Editing a Minibinder Against a DUF35 Domain-Containing Protein

The target is a DUF35 domain-containing protein from Candidatus Bathyarchaeota archaeon.

Target sequence: MSEYLVSKFWEGVNNEELNGCECTSCGKLMLPARIICPSCGSRDLTDKGYKGTGTVKTKTKIHVPLPRFQSISPHGVGIIDLDEGVSISGLLLDDPEIGDRVKAVYLEDGEKKLLAFKPT

Starting binder, the first running best: PSEFDRFHMETIEFFLKNYPGRPEAVDKLDNFHDMLKQIFGDELSDEQLIQIHRSVAMNMIKKINQ

Folding the sequences together gives this model.
């Protein structure tokens, strides 16, 4: 993933947005955004914002001390299948189970934000 | 490349060899690798990052093999 596209994704997260793109040629959804559709090779991509609601696909606990996250105490990290049909990784709050409904929340991290998910 | 990056590449090679019908798993692992580096790259050792990454990869393998 290019450094520019990574920085644009995290700039979106800092504004509490999940920004990717959609291929207008084949309908492939992408998060974060790409410059070429990995499914059909088209460059005809349009911006797409994602709602941030979805289902926990996989998770694991964080077993190491995380001083930076003391006040929020995330239980883990995982991969979320968003309702629109694309997946994204993030921190997990309140220990959701695989299959649980979750919603994106945006955690303060100095001057930036981090992407997390909590049970709905 | 870091030790974590090499572990990730080996994990991707494993998935491509053993689960060629599951390209979405590779995409999810690539995103997860990038997320771990962005969130934890300055705080966790390569060994700690590898342990987290391995745990998610193993969970995906378990799900695939159900």
């Amino acid at each position: 993933m290019s450094e520019y596209l990574v920085s644009k994704f995290w700039e979106g997260v800092n504004n509490e947005e999940l920004n990717g793109c959609e291929c207008t040629s084949c309908g492939k959804l992408m998060l974060p955004a790409r410059i070429i559709c990995p499914s059909c090779g088209s460059r005809d991509l349009t911006d797409k914002g994602y709602k941030g609601t979805g289902t926990v696909k996989t998770k694991t606990k964080i077993h190491v001390p995380l001083p930076r996250f003391q006040s929020i105490s995330p239980h883990g990290v995982g991969i979320i299948d968003l309702d629109e049909g694309v997946s994204i990784s993030g921190l997990l709050l309140d220990d959701p189970e695989i299959g649980d409904r979750v919603k994106a929340v945006y955690l303060e991290d100095g001057e930036k934000k981090l992407l997390a998910f909590k049970p709905t | 490349p870091s030790e974590f990056d090499r572990f990730h590449m080996e994990t991707i090679e494993f998935f491509l060899k053993n689960y060629p019908g599951r390209p979405e798993a590779v995409d999810k692992l690539d995103n997860f690798h990038d997320m771990l580096k962005q969130i934890f790259g300055d705080e966790l050792s390569d060994e700690q990052l590898i342990q987290i990454h391995r745990s998610v990869a193993m969970n995906m393998i378990k799900k695939i093999n159900q």

All structures and outcomes below were computed, not measured, so real binding remains unknown.

1. The first variant carried V56I, in the binder's helix 3. Its interface with the target was predicted to score far better than that of the running best, so I56 was carried forward. V56 had touched only the target's T60, whereas I56 also reached T58 and K59, and the neighboring N59 gained an H-bond to T58. The larger greasy side chain probably covered more of this strand.

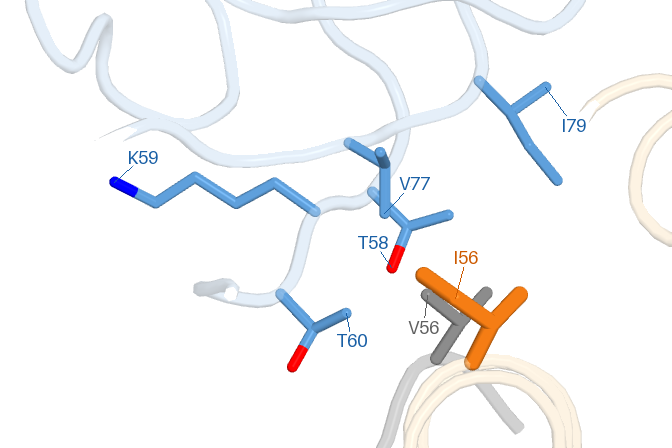
V56I in close-up, with the old side chain in gray, the new one in orange and the target's T58, K59 and T60 in blue. Throughout, dashed lines are the polar contacts of just the one model drawn; the text follows the consensus of the predictions, so the two can differ.

2. The next variant combined D34N, in helix 2, with I56Q, in helix 3. Introducing the pair was predicted to lower binding to the target by a large margin, and the running best stayed. N34 lay against the target's V6. Q56 H-bonded to T58 and T60 and touched I79, but S55 lost its contacts with T60, and N59 its H-bond to T58. A polar amide was probably a poor replacement for isoleucine, though the variant did not separate the two edits.

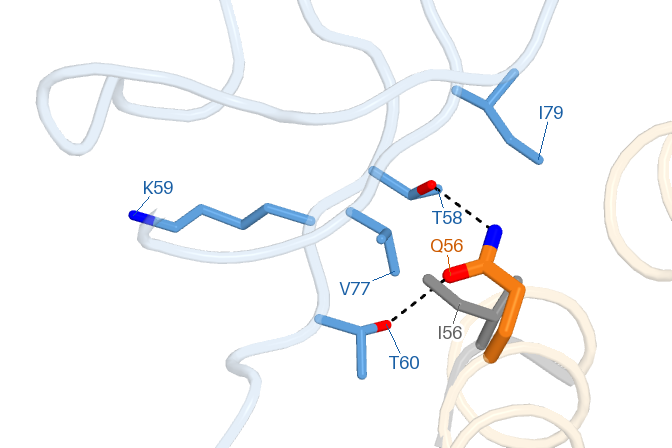
I56Q in close-up, beside the target's T58, K59, T60 and I79.

3. D27L and D34P both fell in helix 2. Within the binder, these changes were predicted to decrease affinity for the target greatly, and they were dropped. D27 had formed a salt bridge with the target's R34, which an uncharged leucine cannot do, and D34 had sat near V6. The model gave no reliable placement for the altered binder, so contacts cannot explain the result. Proline commonly disturbs helices, which may have contributed.

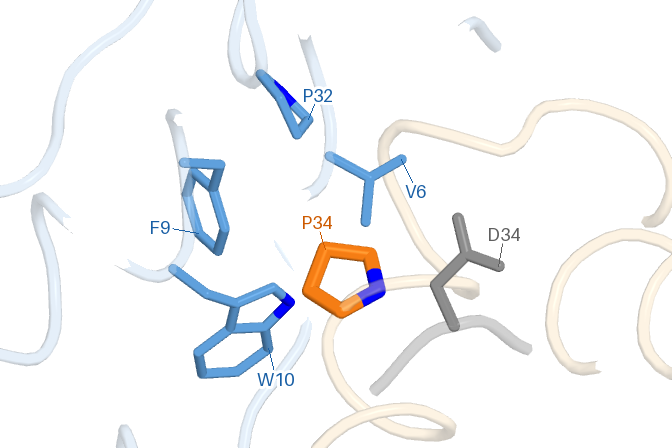
D34P in close-up, near the target's V6 and W10.

4. Q38Y, in helix 2, was paired with K63Q, in helix 3. Compared with the running best, the pair was predicted to produce tighter binding, and both edits were carried forward. Q38 had rested on the target's W10; Y38 touched W10 and L114. K63 had only come near K57, while the side chain of Q63 H-bonded to that residue's backbone. The aromatic ring and the removal of a positive charge near K57 may each have helped, but their shares are unknown.

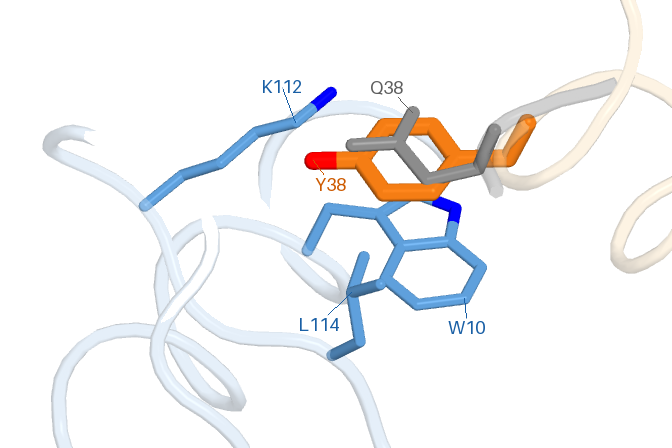
Q38Y in close-up, with the target's W10 and L114.

5. This variant made four edits: K28Y, Y38T and I39V in helix 2, and Q63V in helix 3. Its interface was predicted to score far worse than that of the running best, which was kept. Y28 gave up K28's salt bridge with the target's D81, T38 lost L114, V39 lost F69 and L91, and V63 lost the H-bond to the backbone of K57. Losing a charge pair probably hurt, but the four edits cannot be ranked.

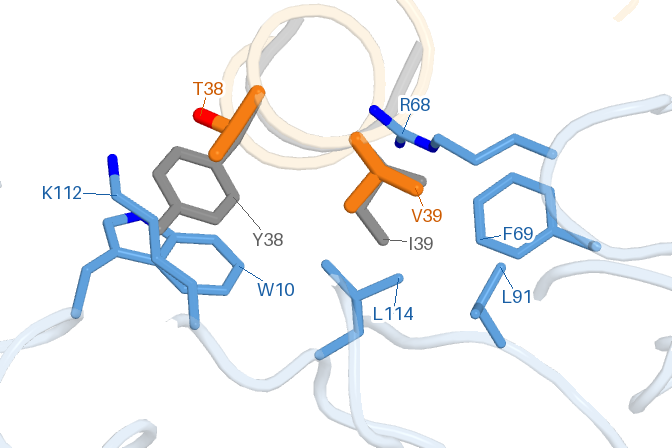
Y38T and I39V in close-up, around the target's W10, F69, L91 and L114.

6. N31S was a single edit in helix 2. Introducing it was predicted to lower binding to the target, and N31 was retained. The side chain of N31 had H-bonded to both the side chain and the backbone of the target's S89. S31 made neither bond and had only slight contact with I88 and S89. Serine, though polar, was probably too short to replace asparagine here.

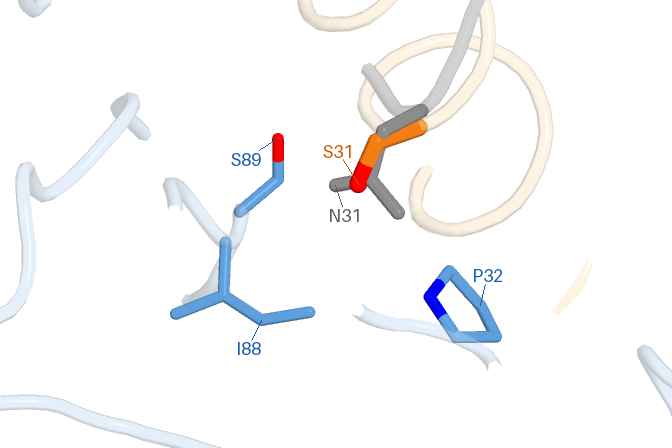
N31S in close-up, next to the target's I88 and S89.

7. F32Y and Y38F, both in helix 2, exchanged one aromatic residue for another. Together they were predicted to decrease the binder's affinity for the target greatly, and neither was kept. F38 still touched the target's W10 and L114. Y32 kept V77, I79 and S89 but lost G78, along with the H-bond from residue 32's backbone to S89. The added hydroxyl may have suited this greasy spot poorly, though these modest contact changes do not fully explain so large a drop.

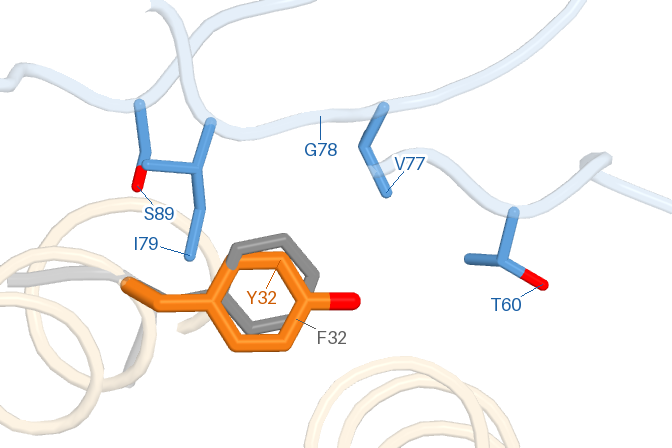
F32Y in close-up, with the target's V77, G78, I79 and S89.

8. Four edits came together: Y38N, I39M and E43L in helix 2, and S55A in helix 3. Compared with the running best, they were predicted to produce looser binding, and none was carried forward. N38 lost the target's L114, M39 lost the backbone H-bond to R68, L43 lost the salt bridge with R68, and A55 lost the H-bond to T60. K28 gained an H-bond to S87. The lost charge pairing probably counted against the set, but no edit was isolated.

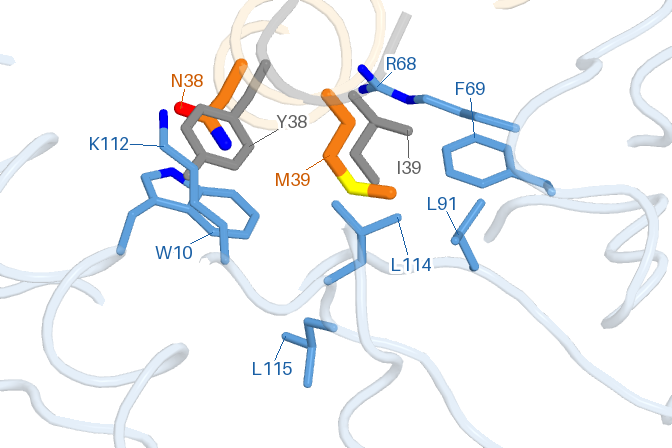
Y38N and I39M in close-up, beside the target's W10, R68, L91 and L114.

9. Y38F was tried again, this time with E43R, also in helix 2. The interface was predicted to score worse than that of the running best, which stood. F38 kept the target's W10 and L114 and added K112. E43 had formed a salt bridge with R68; R43 instead placed a like charge near it, and the backbone H-bond from I39 to R68 disappeared. Repulsion between the two arginines is a likely contributor, though Y38F was present too.

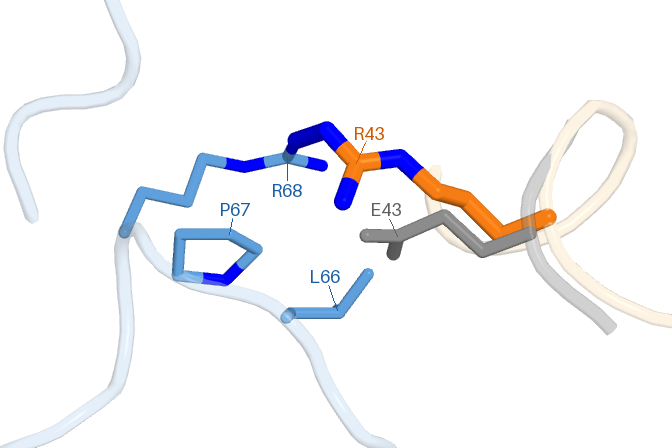
E43R in close-up, near the target's L66 and R68.

10. Y38L and F40T both replaced aromatic residues in helix 2. Introducing them was predicted to lower binding to the target, and the running best was unchanged. L38 touched the target's V6 and W10 but lost L114. F40 had filled a greasy patch of I62, L66, V77 and L91, whereas T40 made only slight contact with R68. The small, polar threonine probably left that patch poorly covered, though Y38L may also have mattered.

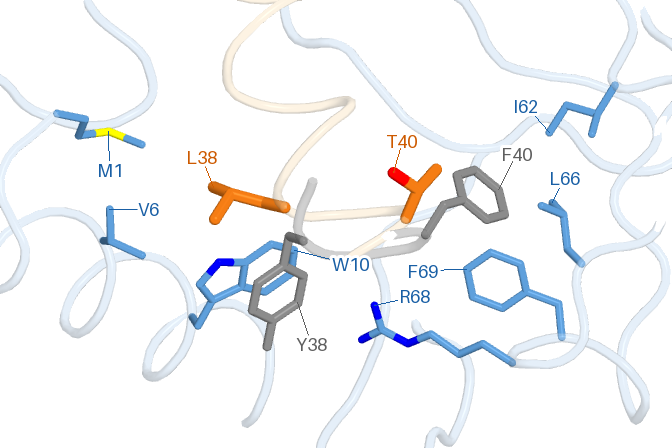
Y38L and F40T in close-up, with the target's W10, I62 and L66.

11. L44E, in the loop after helix 2, came with M60Y, in helix 3. The two changes were predicted to decrease affinity for the target greatly, and both were discarded. L44 had rested on the target's V64; E44 only grazed V64 and L66. Y60 took up contact with K57, while F40 lost I62. A charged side chain probably suited this greasy area poorly, but the pairing leaves the share of M60Y open.

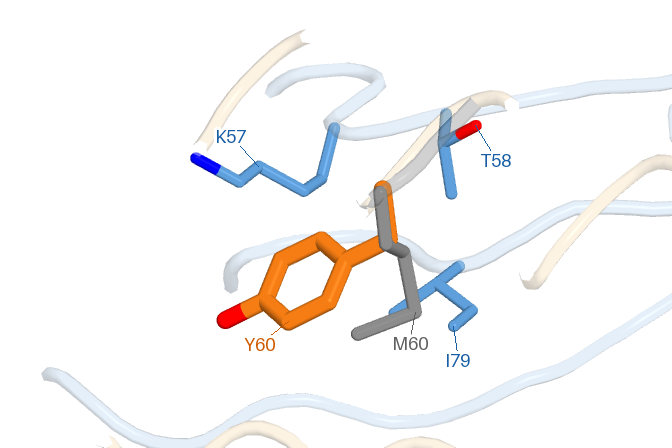
M60Y in close-up, by the target's K57, T58 and I79.

12. D27E was a single edit in helix 2. Compared with the running best, it was predicted to produce about equivalent binding, and D27 was kept. D27 had paired with the target's R34; E27 formed its salt bridge with the target's K28 instead. Both acids carry the same charge, so exchanging one positive partner for another probably left the balance much as it was.

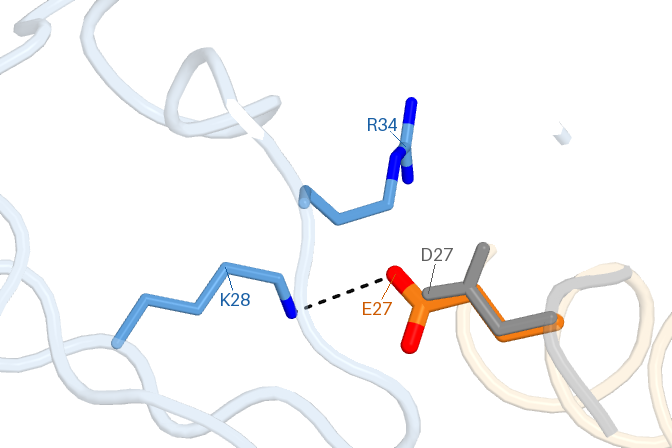
D27E in close-up, between the target's K28 and R34.

13. Four edits were made in helix 2: D30E, D34E, Y38H and I39V. The interface was predicted to score better than that of the running best, and all four were carried forward. E34 touched the target's V6 and H-bonded to W10, where D34 had made no steady contact. H38 kept W10 but lost L114. V39 kept all of I39's contacts, M35 gained W10, and E30 touched nothing. The longer acid at 34 may have helped, but no edit was isolated.

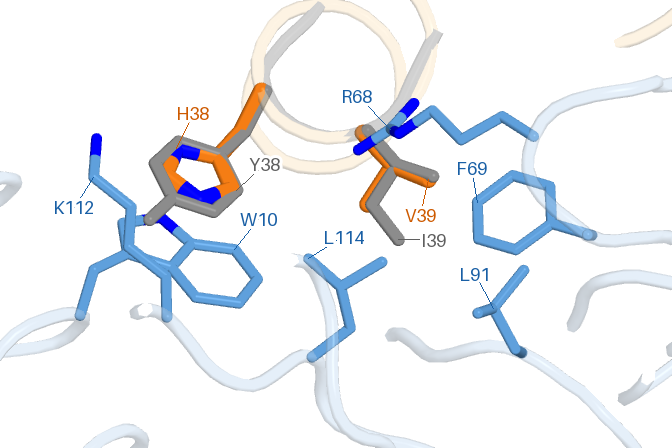
Y38H and I39V in close-up, around the target's W10, R68 and L114.

14. I56D and N59H were both in helix 3. Introducing them was predicted to lower binding to the target by a large margin, so I56 and N59 remained. D56 H-bonded to the target's T58 but lost I56's contacts with K59 and T60. H59 touched T58 without either of N59's H-bonds, to T58 and to the backbone of K59. Putting a charge where a greasy side chain had rested was probably costly, though N59H may have added to the loss.

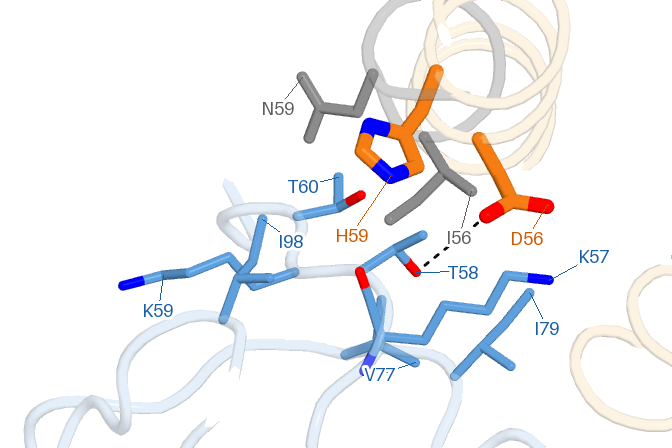
I56D and N59H in close-up, along the target's T58, K59 and T60.

15. This variant changed four helix 2 positions: N31D, E34D, H38Q and V39N. Together they were predicted to decrease affinity for the target, and the running best stayed. D31 kept both H-bonds to the target's S89, and Q38 kept W10. D34 lost V6 and W10. N39 kept the backbone H-bond to R68 but lost F69, L91 and L114, a greasy group that polar asparagine probably suited poorly. The edits' separate effects remain unknown.

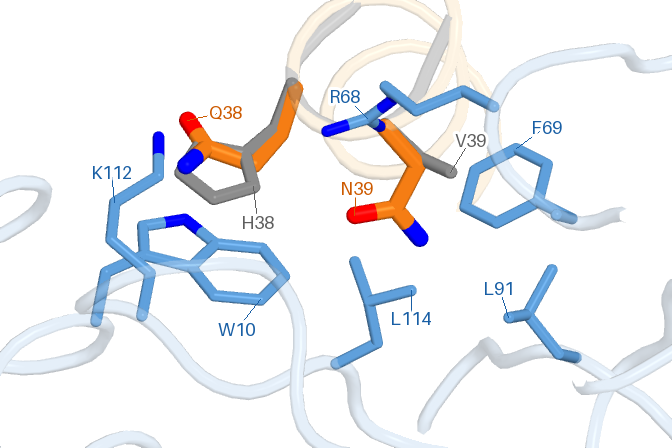
H38Q and V39N in close-up, with the target's W10, F69, L91 and L114.

16. E34D, in helix 2, joined I52V, N59Q and Q63K, in helix 3. Compared with the running best, the set was predicted to produce looser binding and was not kept. D34 lost the H-bond to the target's W10, and Q59 lost the one to T58. K63 lay against K57 in place of Q63's H-bond to its backbone, while V52 changed little. Two positive charges near each other may have been unfavorable, but the set does not show which edit mattered most.

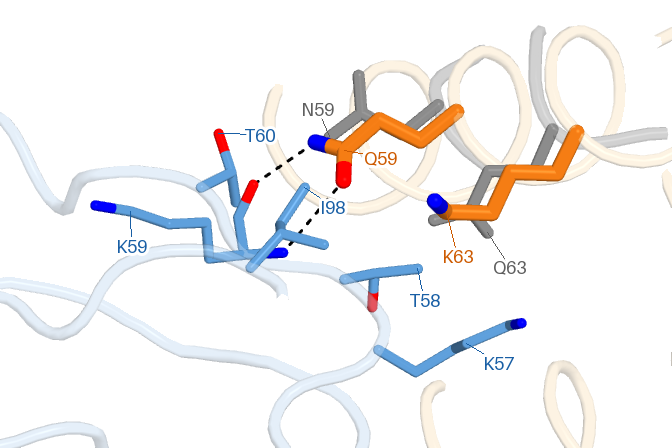
N59Q and Q63K in close-up, beside the target's K57, T58 and K59.

17. N59E was a single edit in helix 3. Its interface was predicted to score about the same as that of the running best, and N59 was kept. E59 lost both of N59's H-bonds, to the target's T58 and to the backbone of K59, and S55 lost its H-bond to T60. In return, E59 touched T58 and I98. These new contacts may have offset the losses, but the contacts alone do not settle why.

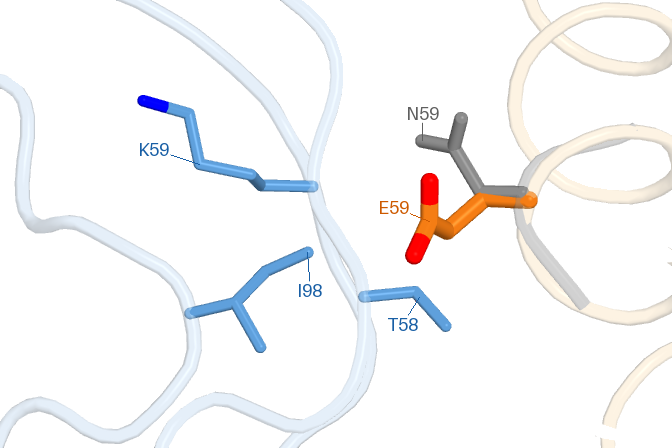
N59E in close-up, near the target's T58, K59 and I98.

18. V39I and E43L, in helix 2, were combined with L44F, in the following loop, and I56V, in helix 3. Introducing all four was predicted to lower binding to the target greatly, and none was carried forward. The whole binder shifted in the model. I39 moved to the target's F9 and W10, L43 lost the salt bridge with R68, F44 reached I62, L66 and V77, and V56 lost K59 and T60. Losing charge pairs, including the one between D27 and R34, probably hurt, but the shift obscures each edit's part.

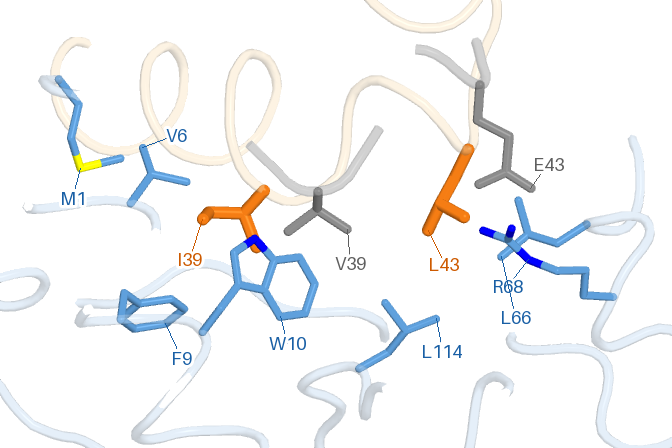
V39I and E43L in close-up, with the old binder laid onto the new pose near the target's W10, R68 and L114.

19. The last variant held F32Y, H38K, F40M and E43R, all in helix 2. These changes were predicted to decrease affinity for the target greatly, and the running best stood. Before the edits, F32 and F40 had covered greasy target residues, H38 had touched W10, and E43 had paired with R68. The model could not place the altered binder dependably, so there are no new contacts to compare. Like charges at R43 and R68 may have contributed.

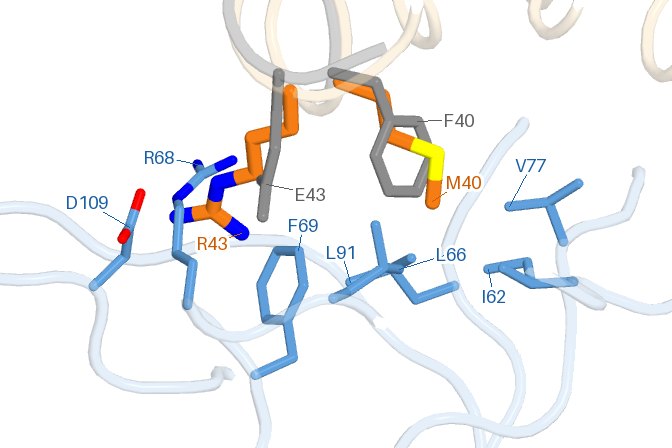
F40M and E43R in close-up, with the variant laid onto the earlier design's pose near the target's L66, R68 and L91.

The overall best was therefore the variant from paragraph 13, predicted to bind far better than the starting design. It differs from the start by V56I, Q38H, K63Q, D30E, D34E and I39V.

Final binder: PSEFDRFHMETIEFFLKNYPGRPEAVDKLENFHEMLKHVFGDELSDEQLIQIHRSIAMNMIKQINQ

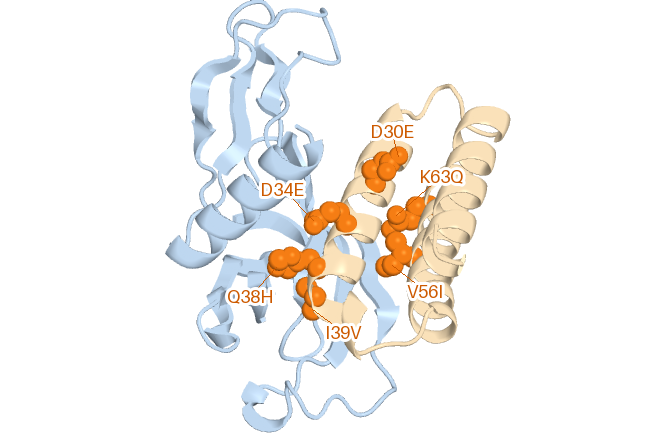
The whole final complex, with the target in pale blue, the binder in pale orange and the side chains that differ from the start as orange spheres.

What this target wants from a binder, according to the predictions, is a greasy core framed by well-placed polar and charged contacts. The clearest lesson is at position 56, where isoleucine against T58, K59 and T60 was favored over valine in a single edit; glutamine and aspartate there appeared only in much weaker pairs. Position 31 favors asparagine, which H-bonds to S89, over the shorter serine.

Other lessons are less certain because edits came together. Phenylalanine at 32 and 40 is the safer choice for the greasy patches around V77, I79, L66 and L91. Position 39 tolerates isoleucine or valine, while asparagine and methionine appeared only in weaker sets. Position 38 lies against W10: tyrosine and histidine both appeared in improved sets, so no single side chain is established. Glutamate at 34 can reach V6 and W10, and glutamine at 63 can bond to the backbone of K57.

Charge should complement the target: lysine at 28 faces D81, and glutamate at 43 faces R68. An acid at 27 can pair with R34 or K28, with aspartate and glutamate about equal. Position 59 is also forgiving, since asparagine and glutamate were predicted to perform alike.

The predictions advise against placing arginine at 43 beside R68, putting polar or charged groups where greasy side chains rest, and introducing proline within helix 2. Each of these warnings comes from combined edits, so each is a preference to test, not a rule.